# Mutations in a nanobody designed against a Xenorhabdus AMP-binding protein

The target is an AMP-binding protein from Xenorhabdus, possibly a single domain of it.

Target sequence: TLTYRQLNQRANQLAAVIRQYSLQADTPIALYLDRSLEMVISMLAVLKAGGAYVPISPAYPAERVQFMLADTAAPCVVTQQRHLTTLTEYAQALAEPPILLAADNPAITKNQPVENPVSINKPADL

Starting nanobody (VHH), numbered sequentially along the chain: DVQLQESGGGLVQAGGSLRLSCAASGSILSFFIVGWWRQAPGKEREFVARIFPNGNALLADSVKGRFTISIDSAENTLALQMNRLKPEDTAVYYCFARNRGKYWGQGTQVTVSS

Predicted starting complex, target first:
Amino acid sequence: TLTYRQLNQRANQLAAVIRQYSLQADTPIALYLDRSLEMVISMLAVLKAGGAYVPISPAYPAERVQFMLADTAAPCVVTQQRHLTTLTEYAQALAEPPILLAADNPAITKNQPVENPVSINKPADL
Amino acid sequence: DVQLQESGGGLVQAGGSLRLSCAASGSILSFFIVGWWRQAPGKEREFVARIFPNGNALLADSVKGRFTISIDSAENTLALQMNRLKPEDTAVYYCFARNRGKYWGQGTQVTVSS
């Protein structure tokens, strides 16, 4: 389990990565995650980055996931390492596939700031 | 800083072929994807082809079967082989690369006469 401070720090680190791909307020960021602590961290991270998260359940049928990925046109998808192969296969049909960010891979967030980002929107309080 | 430089454009008769090349200042295999977009006068830039470093490629329906996209890792270049060219293929062709950011070349003109 994580403390509230640890959860906030992980969300801040992930938000810094997401901001590299989401330069406009309310940019859609897809979340392809099992129900988990990573889902909570990722939702917070998207909000901290000024984006709007779009949940795409791994339980949805493949055709529905593929449609949502195409329709959302998100610059990145926050996911988990276990889903990377599946999402890579789905992304092969897209002209501009999203960048896949596995929230449970510490290498993605290594050396990112743990402090609260400066808001470009007024994200929800933690 | 990423720099992309296209070459190989020109004037060709319908039914002819051209091969476009794109040189990258950094390793072309370090990008998430690389590809080609084109823009005809008065039209929006449109997708032509893109390829992952592992060789998986997607081509637009309008060019499928006629164009081939490839990476030459030894030459550090991206190529677009364009066969059976049609007048509607006339456009400025742009090399495109993406990782955290998007990078565009300056473009190379392809003109297909009828």

All structures and binding effects described here are computed, and none is measured.

## Trial 1: F32->G

With F32->G, predicted binding comes out weaker than for the baseline, here the starting design. Binder F32, in CDR1, lies against target P97, P98 and I99, whereas the glycine variant cannot be placed reliably. Glycine has no side chain to cover this hydrophobic stretch, which probably explains the loss. F32 stays.

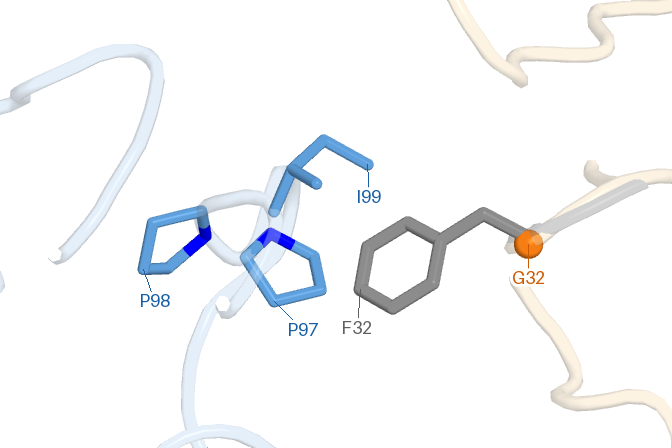
F32->G beside target P97, P98 and I99, with the old side chain in gray, the new one in orange and target residues in blue. These views use one predicted model apiece and draw its polar contacts as dashes; a bond that most other predictions lack is treated as absent in the text.

## Trial 2: I33->Y

The I33->Y variant is predicted to bind more strongly than the baseline. This CDR1 position contacts target P97 both before and after the mutation. Aromatic rings stack well against proline, so tyrosine may make more of the same contact than branched isoleucine does. Y33 enters the baseline.

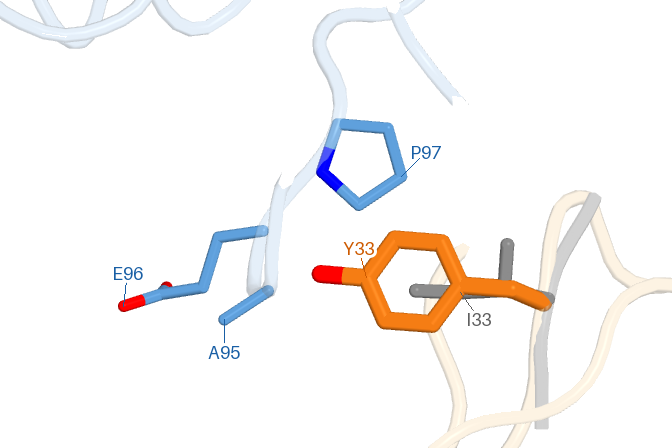
I33->Y with target A95, E96 and P97.

## Trial 3: R100->K

For variant R100->K, computed affinity increases relative to the baseline. In the baseline model, binder R100 of CDR3 rests on the helical target residues Q20 and Y21. Lysine keeps this packing and the positive charge, and also forms a hydrogen bond to Q20, suggesting that its smaller tip fits the site better. K100 is carried forward.

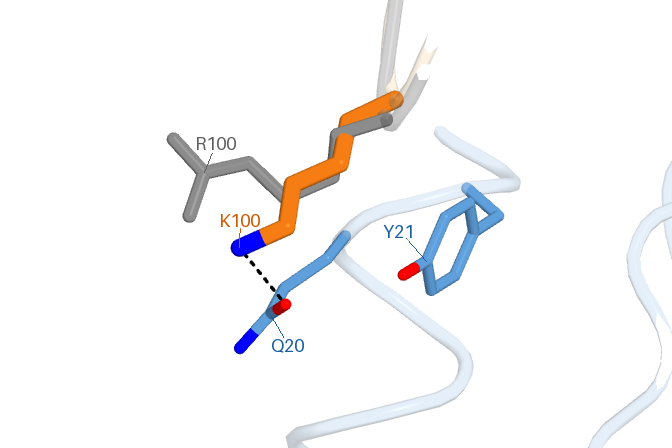
R100->K with target Q20 and Y21.

## Trial 4: R50->F

R50->F is expected to weaken binding greatly. Binder R50, in CDR2, hydrogen-bonds to the target backbone at Q92 and L94, where a helix gives way to a loop. Carbonyls exposed at a helix end are good partners for arginine, and phenylalanine has no donor to offer them. The variant yields no dependable binding mode, and R50 is retained.

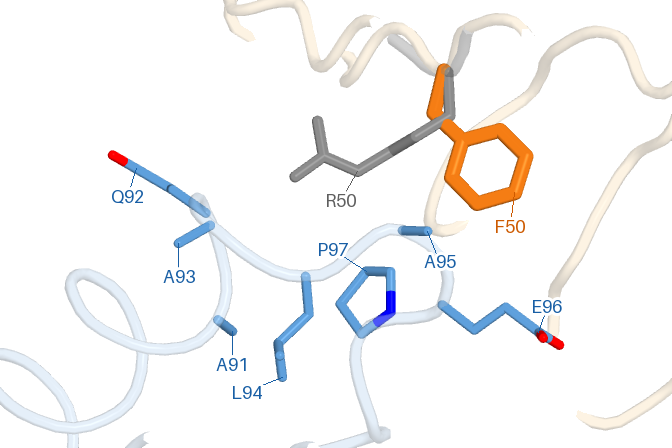
R50->F laid onto the baseline pose, with target A91 through P97.

## Trial 5: R50->Y

Against the target, the R50->Y form is predicted to perform far worse than the baseline. Its position on the target is uncertain. Tyrosine can donate a hydrogen bond, but a neutral hydroxyl on a rigid ring appears unable to replace arginine's bonds to the backbone of target Q92 and L94. The baseline is unchanged.

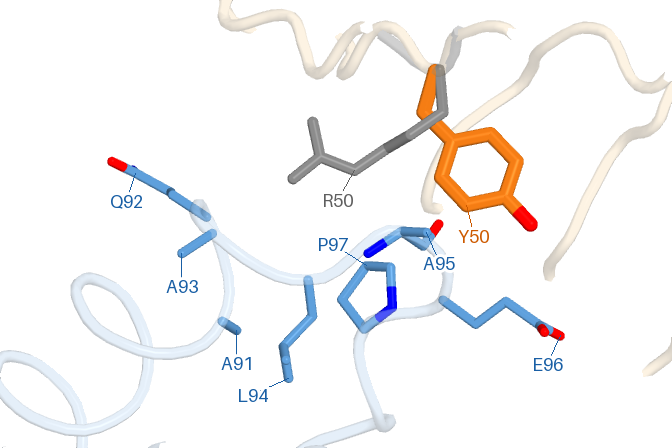
R50->Y superimposed on the baseline pose, alongside target A91 through P97.

## Trial 6: R50->L

With R50->L, modelled binding comes out much weaker than for the baseline. Leucine is smaller than the aromatic replacements, yet it too gives no credible complex. Excess bulk is therefore unlikely to be the whole problem, and the shared loss of arginine's charged, hydrogen-bonding tip is the likelier cause. R50 stays.

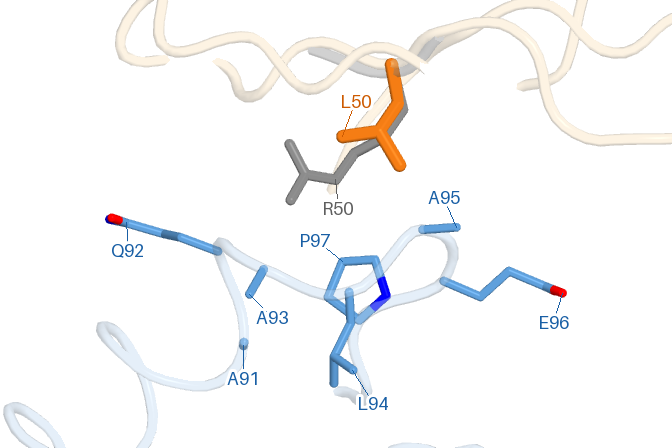
R50->L placed in the baseline pose, near target A91 through P97.

## Trial 7: F52->L/R98->H/K102->N

The F52->L/R98->H/K102->N variant is predicted to bind far less strongly than the baseline. In the baseline, binder F52 of CDR2 sits against target Q92 and P97. In CDR3, R98 only grazes target Y21, P75, P97 and I99, while K102 forms a salt bridge with target E96. The variant has no reliable placement. Losing the ring at 52 or the charge at 102 could each be costly, but the effects cannot be separated, and none of the mutations is kept.

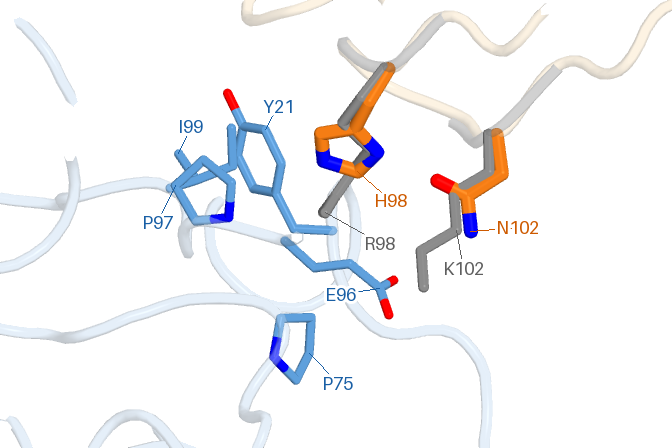
R98->H and K102->N laid onto the baseline pose, with target Y21, P75, E96, P97 and I99.

## Trial 8: Y33->L/N56->G/L58->F

For variant Y33->L/N56->G/L58->F, predicted affinity decreases relative to the baseline. Binder L33 still meets target P97, though without an aromatic face. In CDR2, G56 gives up asparagine's contact with target Q92, while F58 spreads across target A93, L94 and A95, where leucine touched only L94. Binder R98 also gains a hydrogen bond to the backbone of target P97. These additions seem not to offset the losses, although no single mutation can be blamed. The baseline stands.

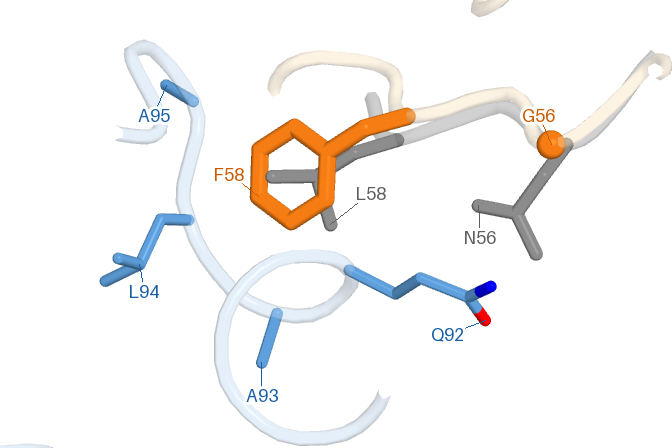
L58->F and N56->G with target Q92, A93, L94 and A95.

## Trial 9: F32->Y/V34->T/N99->D

F32->Y/V34->T/N99->D is expected to improve binding. Binder Y32 preserves the ring's packing against target P97, P98 and I99 and adds a hydrogen bond to the P98 backbone. Binder position 34 has no persistent target contact as valine or threonine, and position 99 just brushes target I99 as asparagine or aspartate. The new hydrogen bond is the most visible explanation, but the other mutations could act through the shape or charge of the binder's loops. All three join the baseline.

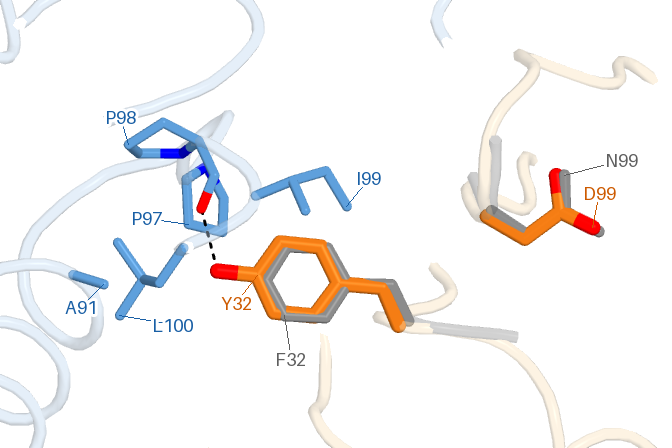
F32->Y and N99->D with target A91 and P97 through L100.

## Trial 10: N56->I

Against the target, the N56->I form is predicted to perform on a par with the baseline. Isoleucine lies against target Q92 as asparagine does. Exchanging a polar side chain for a hydrophobic one makes little difference, suggesting that this contact is undemanding. N56 is retained.

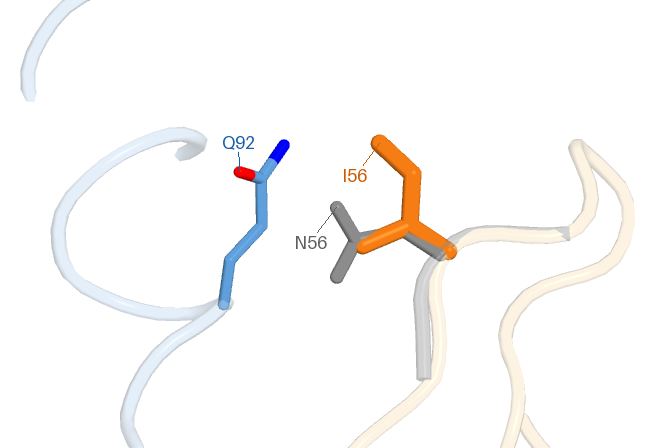
N56->I beside target Q92.

## Trial 11: Y32->W/D99->N/K100->G

With Y32->W/D99->N/K100->G, computed binding comes out far weaker than for the baseline. No trustworthy pose emerges. Tryptophan puts a larger ring in place of the tyrosine that bonds to the target P98 backbone, and glycine removes the side chain that engages target Q20 and Y21. Either could matter, as could the lost charge at binder position 99, despite its marginal contact. The mutations are discarded.

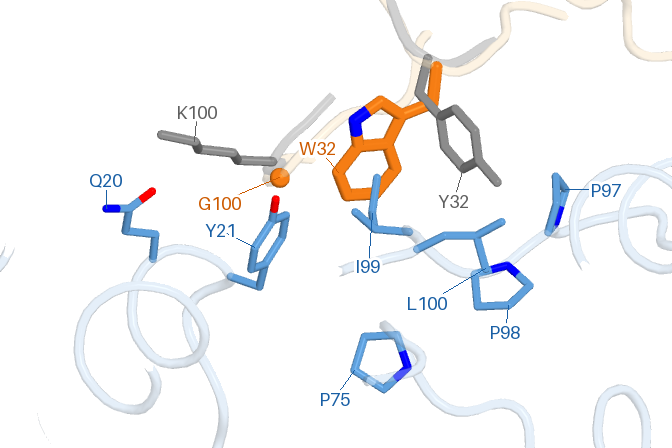
Y32->W and K100->G laid onto the baseline pose, with target Q20, Y21, P75 and P97 through L100.

## Trial 12: Y32->K/R50->S/L58->F

The Y32->K/R50->S/L58->F variant is predicted to bind much less strongly than the baseline. In this baseline, binder R50 bonds to the backbone of target A91, Q92 and L94 and touches A95, while binder L58 covers target L94 and A95. Serine is probably too short to reach those backbone groups, and lysine at 32 offers the target prolines no ring. The complex is too uncertain to show what F58 contributes. The baseline is kept.

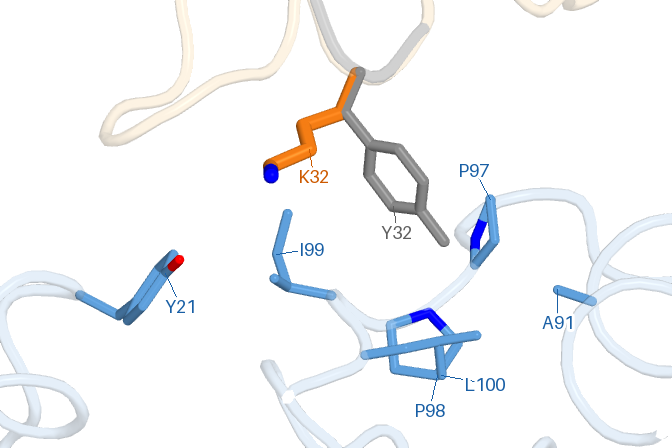
Y32->K placed in the baseline pose, with target Y21, A91 and P97 through L100.

## Trial 13: Y32->W/R50->Y/K100->Y

For variant Y32->W/R50->Y/K100->Y, modelled affinity falls far below that of the baseline. The nanobody docks differently: W32 lies against target M39 and P55, and Y50 skims target P123 and L126. Binder Y100 rests on target P55 and hydrogen-bonds to its backbone and to target Y60. These contacts apparently do not compensate for the original ones. R50->Y is already strongly unfavorable alone, so the trial says little about the other mutations. None is adopted.

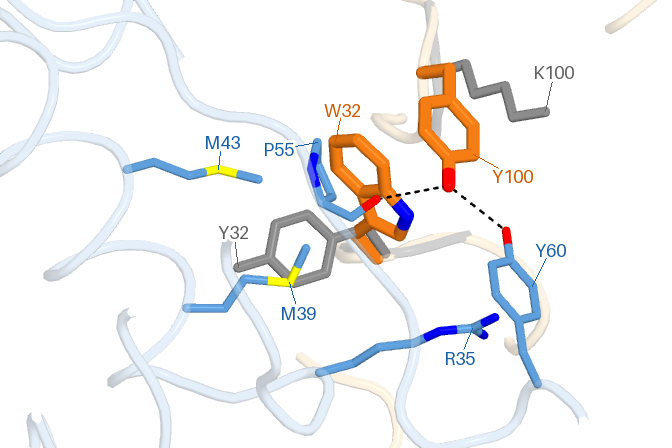
Y32->W and K100->Y, with the old binder laid onto the new pose near target R35, M39, M43, P55 and Y60.

## Trial 14: Y32->L/R50->D/K100->Y

Y32->L/R50->D/K100->Y is expected to weaken binding severely. The variant has no convincing placement. Aspartate at binder position 50 brings a negative charge toward backbone carbonyls that favor a donor. Leucine at 32 cannot bond to the target P98 backbone, and tyrosine at 100 replaces the flexible lysine beside target Q20 and Y21. Any of these may contribute, and the baseline stays.

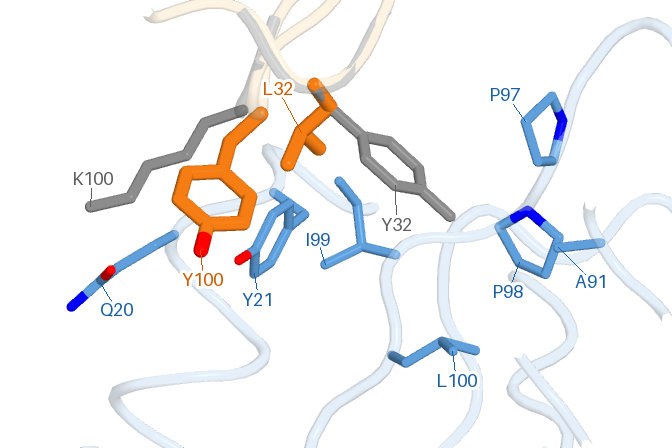
Y32->L and K100->Y laid onto the baseline pose, with target Q20, Y21, A91 and P97 through L100.

## Trial 15: Y32->R/R50->K/F52->L

Against the target, the Y32->R/R50->K/F52->L form is predicted to perform far worse than the baseline. The pose shifts, taking binder R32 to target T27 and P28, and binder L52 to target Y21 and I99. Binder K50 bonds to the backbone of target P75 and P97 instead of the helix end. A positive charge at 50 thus does not preserve the pose in this combination, although the loss of both aromatic rings may also be responsible. The variant is set aside.

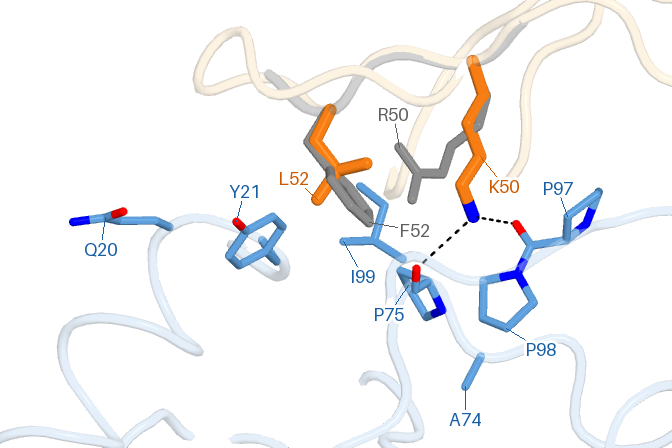
R50->K and F52->L, with the old binder laid onto the new pose near target Q20, Y21, A74, P75 and P97 through I99.

## Trial 16: N56->S

With N56->S, predicted binding comes out about equal to the baseline. Serine hydrogen-bonds to target Q92, which asparagine simply lies against. Such a bond may gain little over bonding to water, and the similar result with isoleucine also points to a tolerant position. N56 remains.

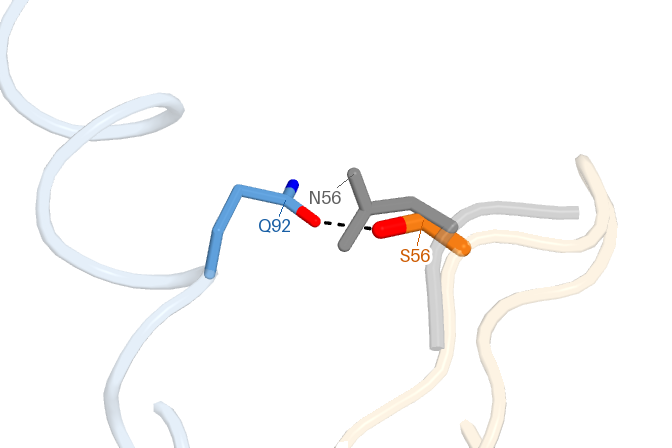
N56->S beside target Q92.

## Trial 17: Y33->I/D99->N/K100->R

The Y33->I/D99->N/K100->R variant is predicted to bind far less strongly than the baseline. All three mutations restore starting residues. Binder I33 still touches target P97, and N99 lightly contacts target Y21 and I99. Binder R100 rests on target Q20 but lacks lysine's hydrogen bond and its contact with Y21, while binder R98 gains packing against target P75. The result agrees with the separate gains from Y33 and K100, leaving the share of position 99 unresolved. The baseline is unchanged.

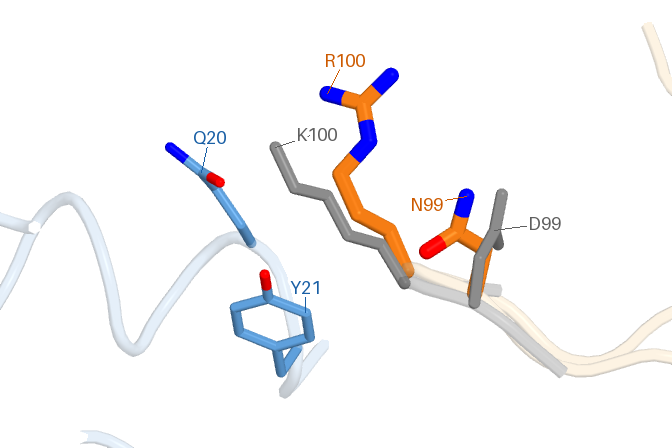
K100->R and D99->N with target Q20 and Y21.

## Trial 18: F52->L/L58->D/R98->S

For variant F52->L/L58->D/R98->S, computed affinity drops sharply relative to the baseline. No well-defined complex results. Leucine removes the ring that meets target Q92 and P97, aspartate introduces a charge beside hydrophobic target L94 and A95, and serine replaces an arginine with only glancing contacts. The first two changes look the more disruptive, but neither is tested alone. None is carried forward.

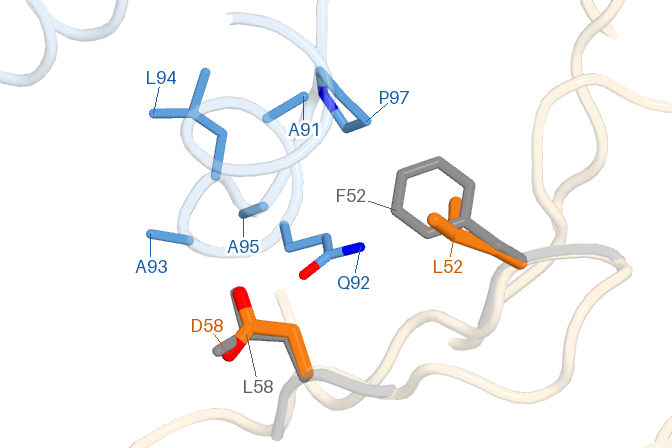
F52->L and L58->D laid onto the baseline pose, with target A91 through A95 and P97.

## Final design

The best design is the baseline reached in trial 9, carrying F32->Y/I33->Y/V34->T/N99->D/R100->K. It is predicted to bind far better than the starting design, with moderate confidence in the modelled interface.

Final sequence: DVQLQESGGGLVQAGGSLRLSCAASGSILSFYYTGWWRQAPGKEREFVARIFPNGNALLADSVKGRFTISIDSAENTLALQMNRLKPEDTAVYYCFARDKGKYWGQGTQVTVSS

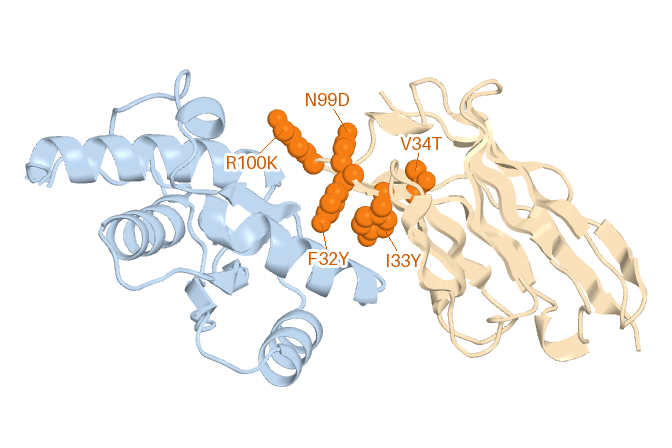
The whole final complex, with the target in pale blue, the binder in pale orange and side chains that differ from the start as orange spheres.

## What the predictions favor for this target

The predictions favor a binder that follows target A91 through I99 and also reaches Q20 and Y21. Arginine at binder position 50 appears central, donating hydrogen bonds to the backbone at the helix end. Every variant that replaces it is predicted to bind far more weakly.

Aromatic residues suit the target's P97 and P98 segment. Tyrosine is preferred at binder position 33, and the best design also has tyrosine at 32, where it combines packing with a backbone hydrogen bond. At binder position 100, lysine is favored over arginine for engaging target Q20 and Y21.

Binder F52, L58 and K102 provide an aromatic face, a hydrophobic contact and a salt bridge to target E96, respectively. They seem worth keeping, although they are changed only in combinations, as are T34 and D99. Framework W37 and F47 contact target E96 and A95 but are untested. Binder position 56 accepts asparagine, isoleucine or serine about equally.

The predictions argue against replacing R50, stripping the side chain from position 32, or trading the established contacts for new ones elsewhere on the target.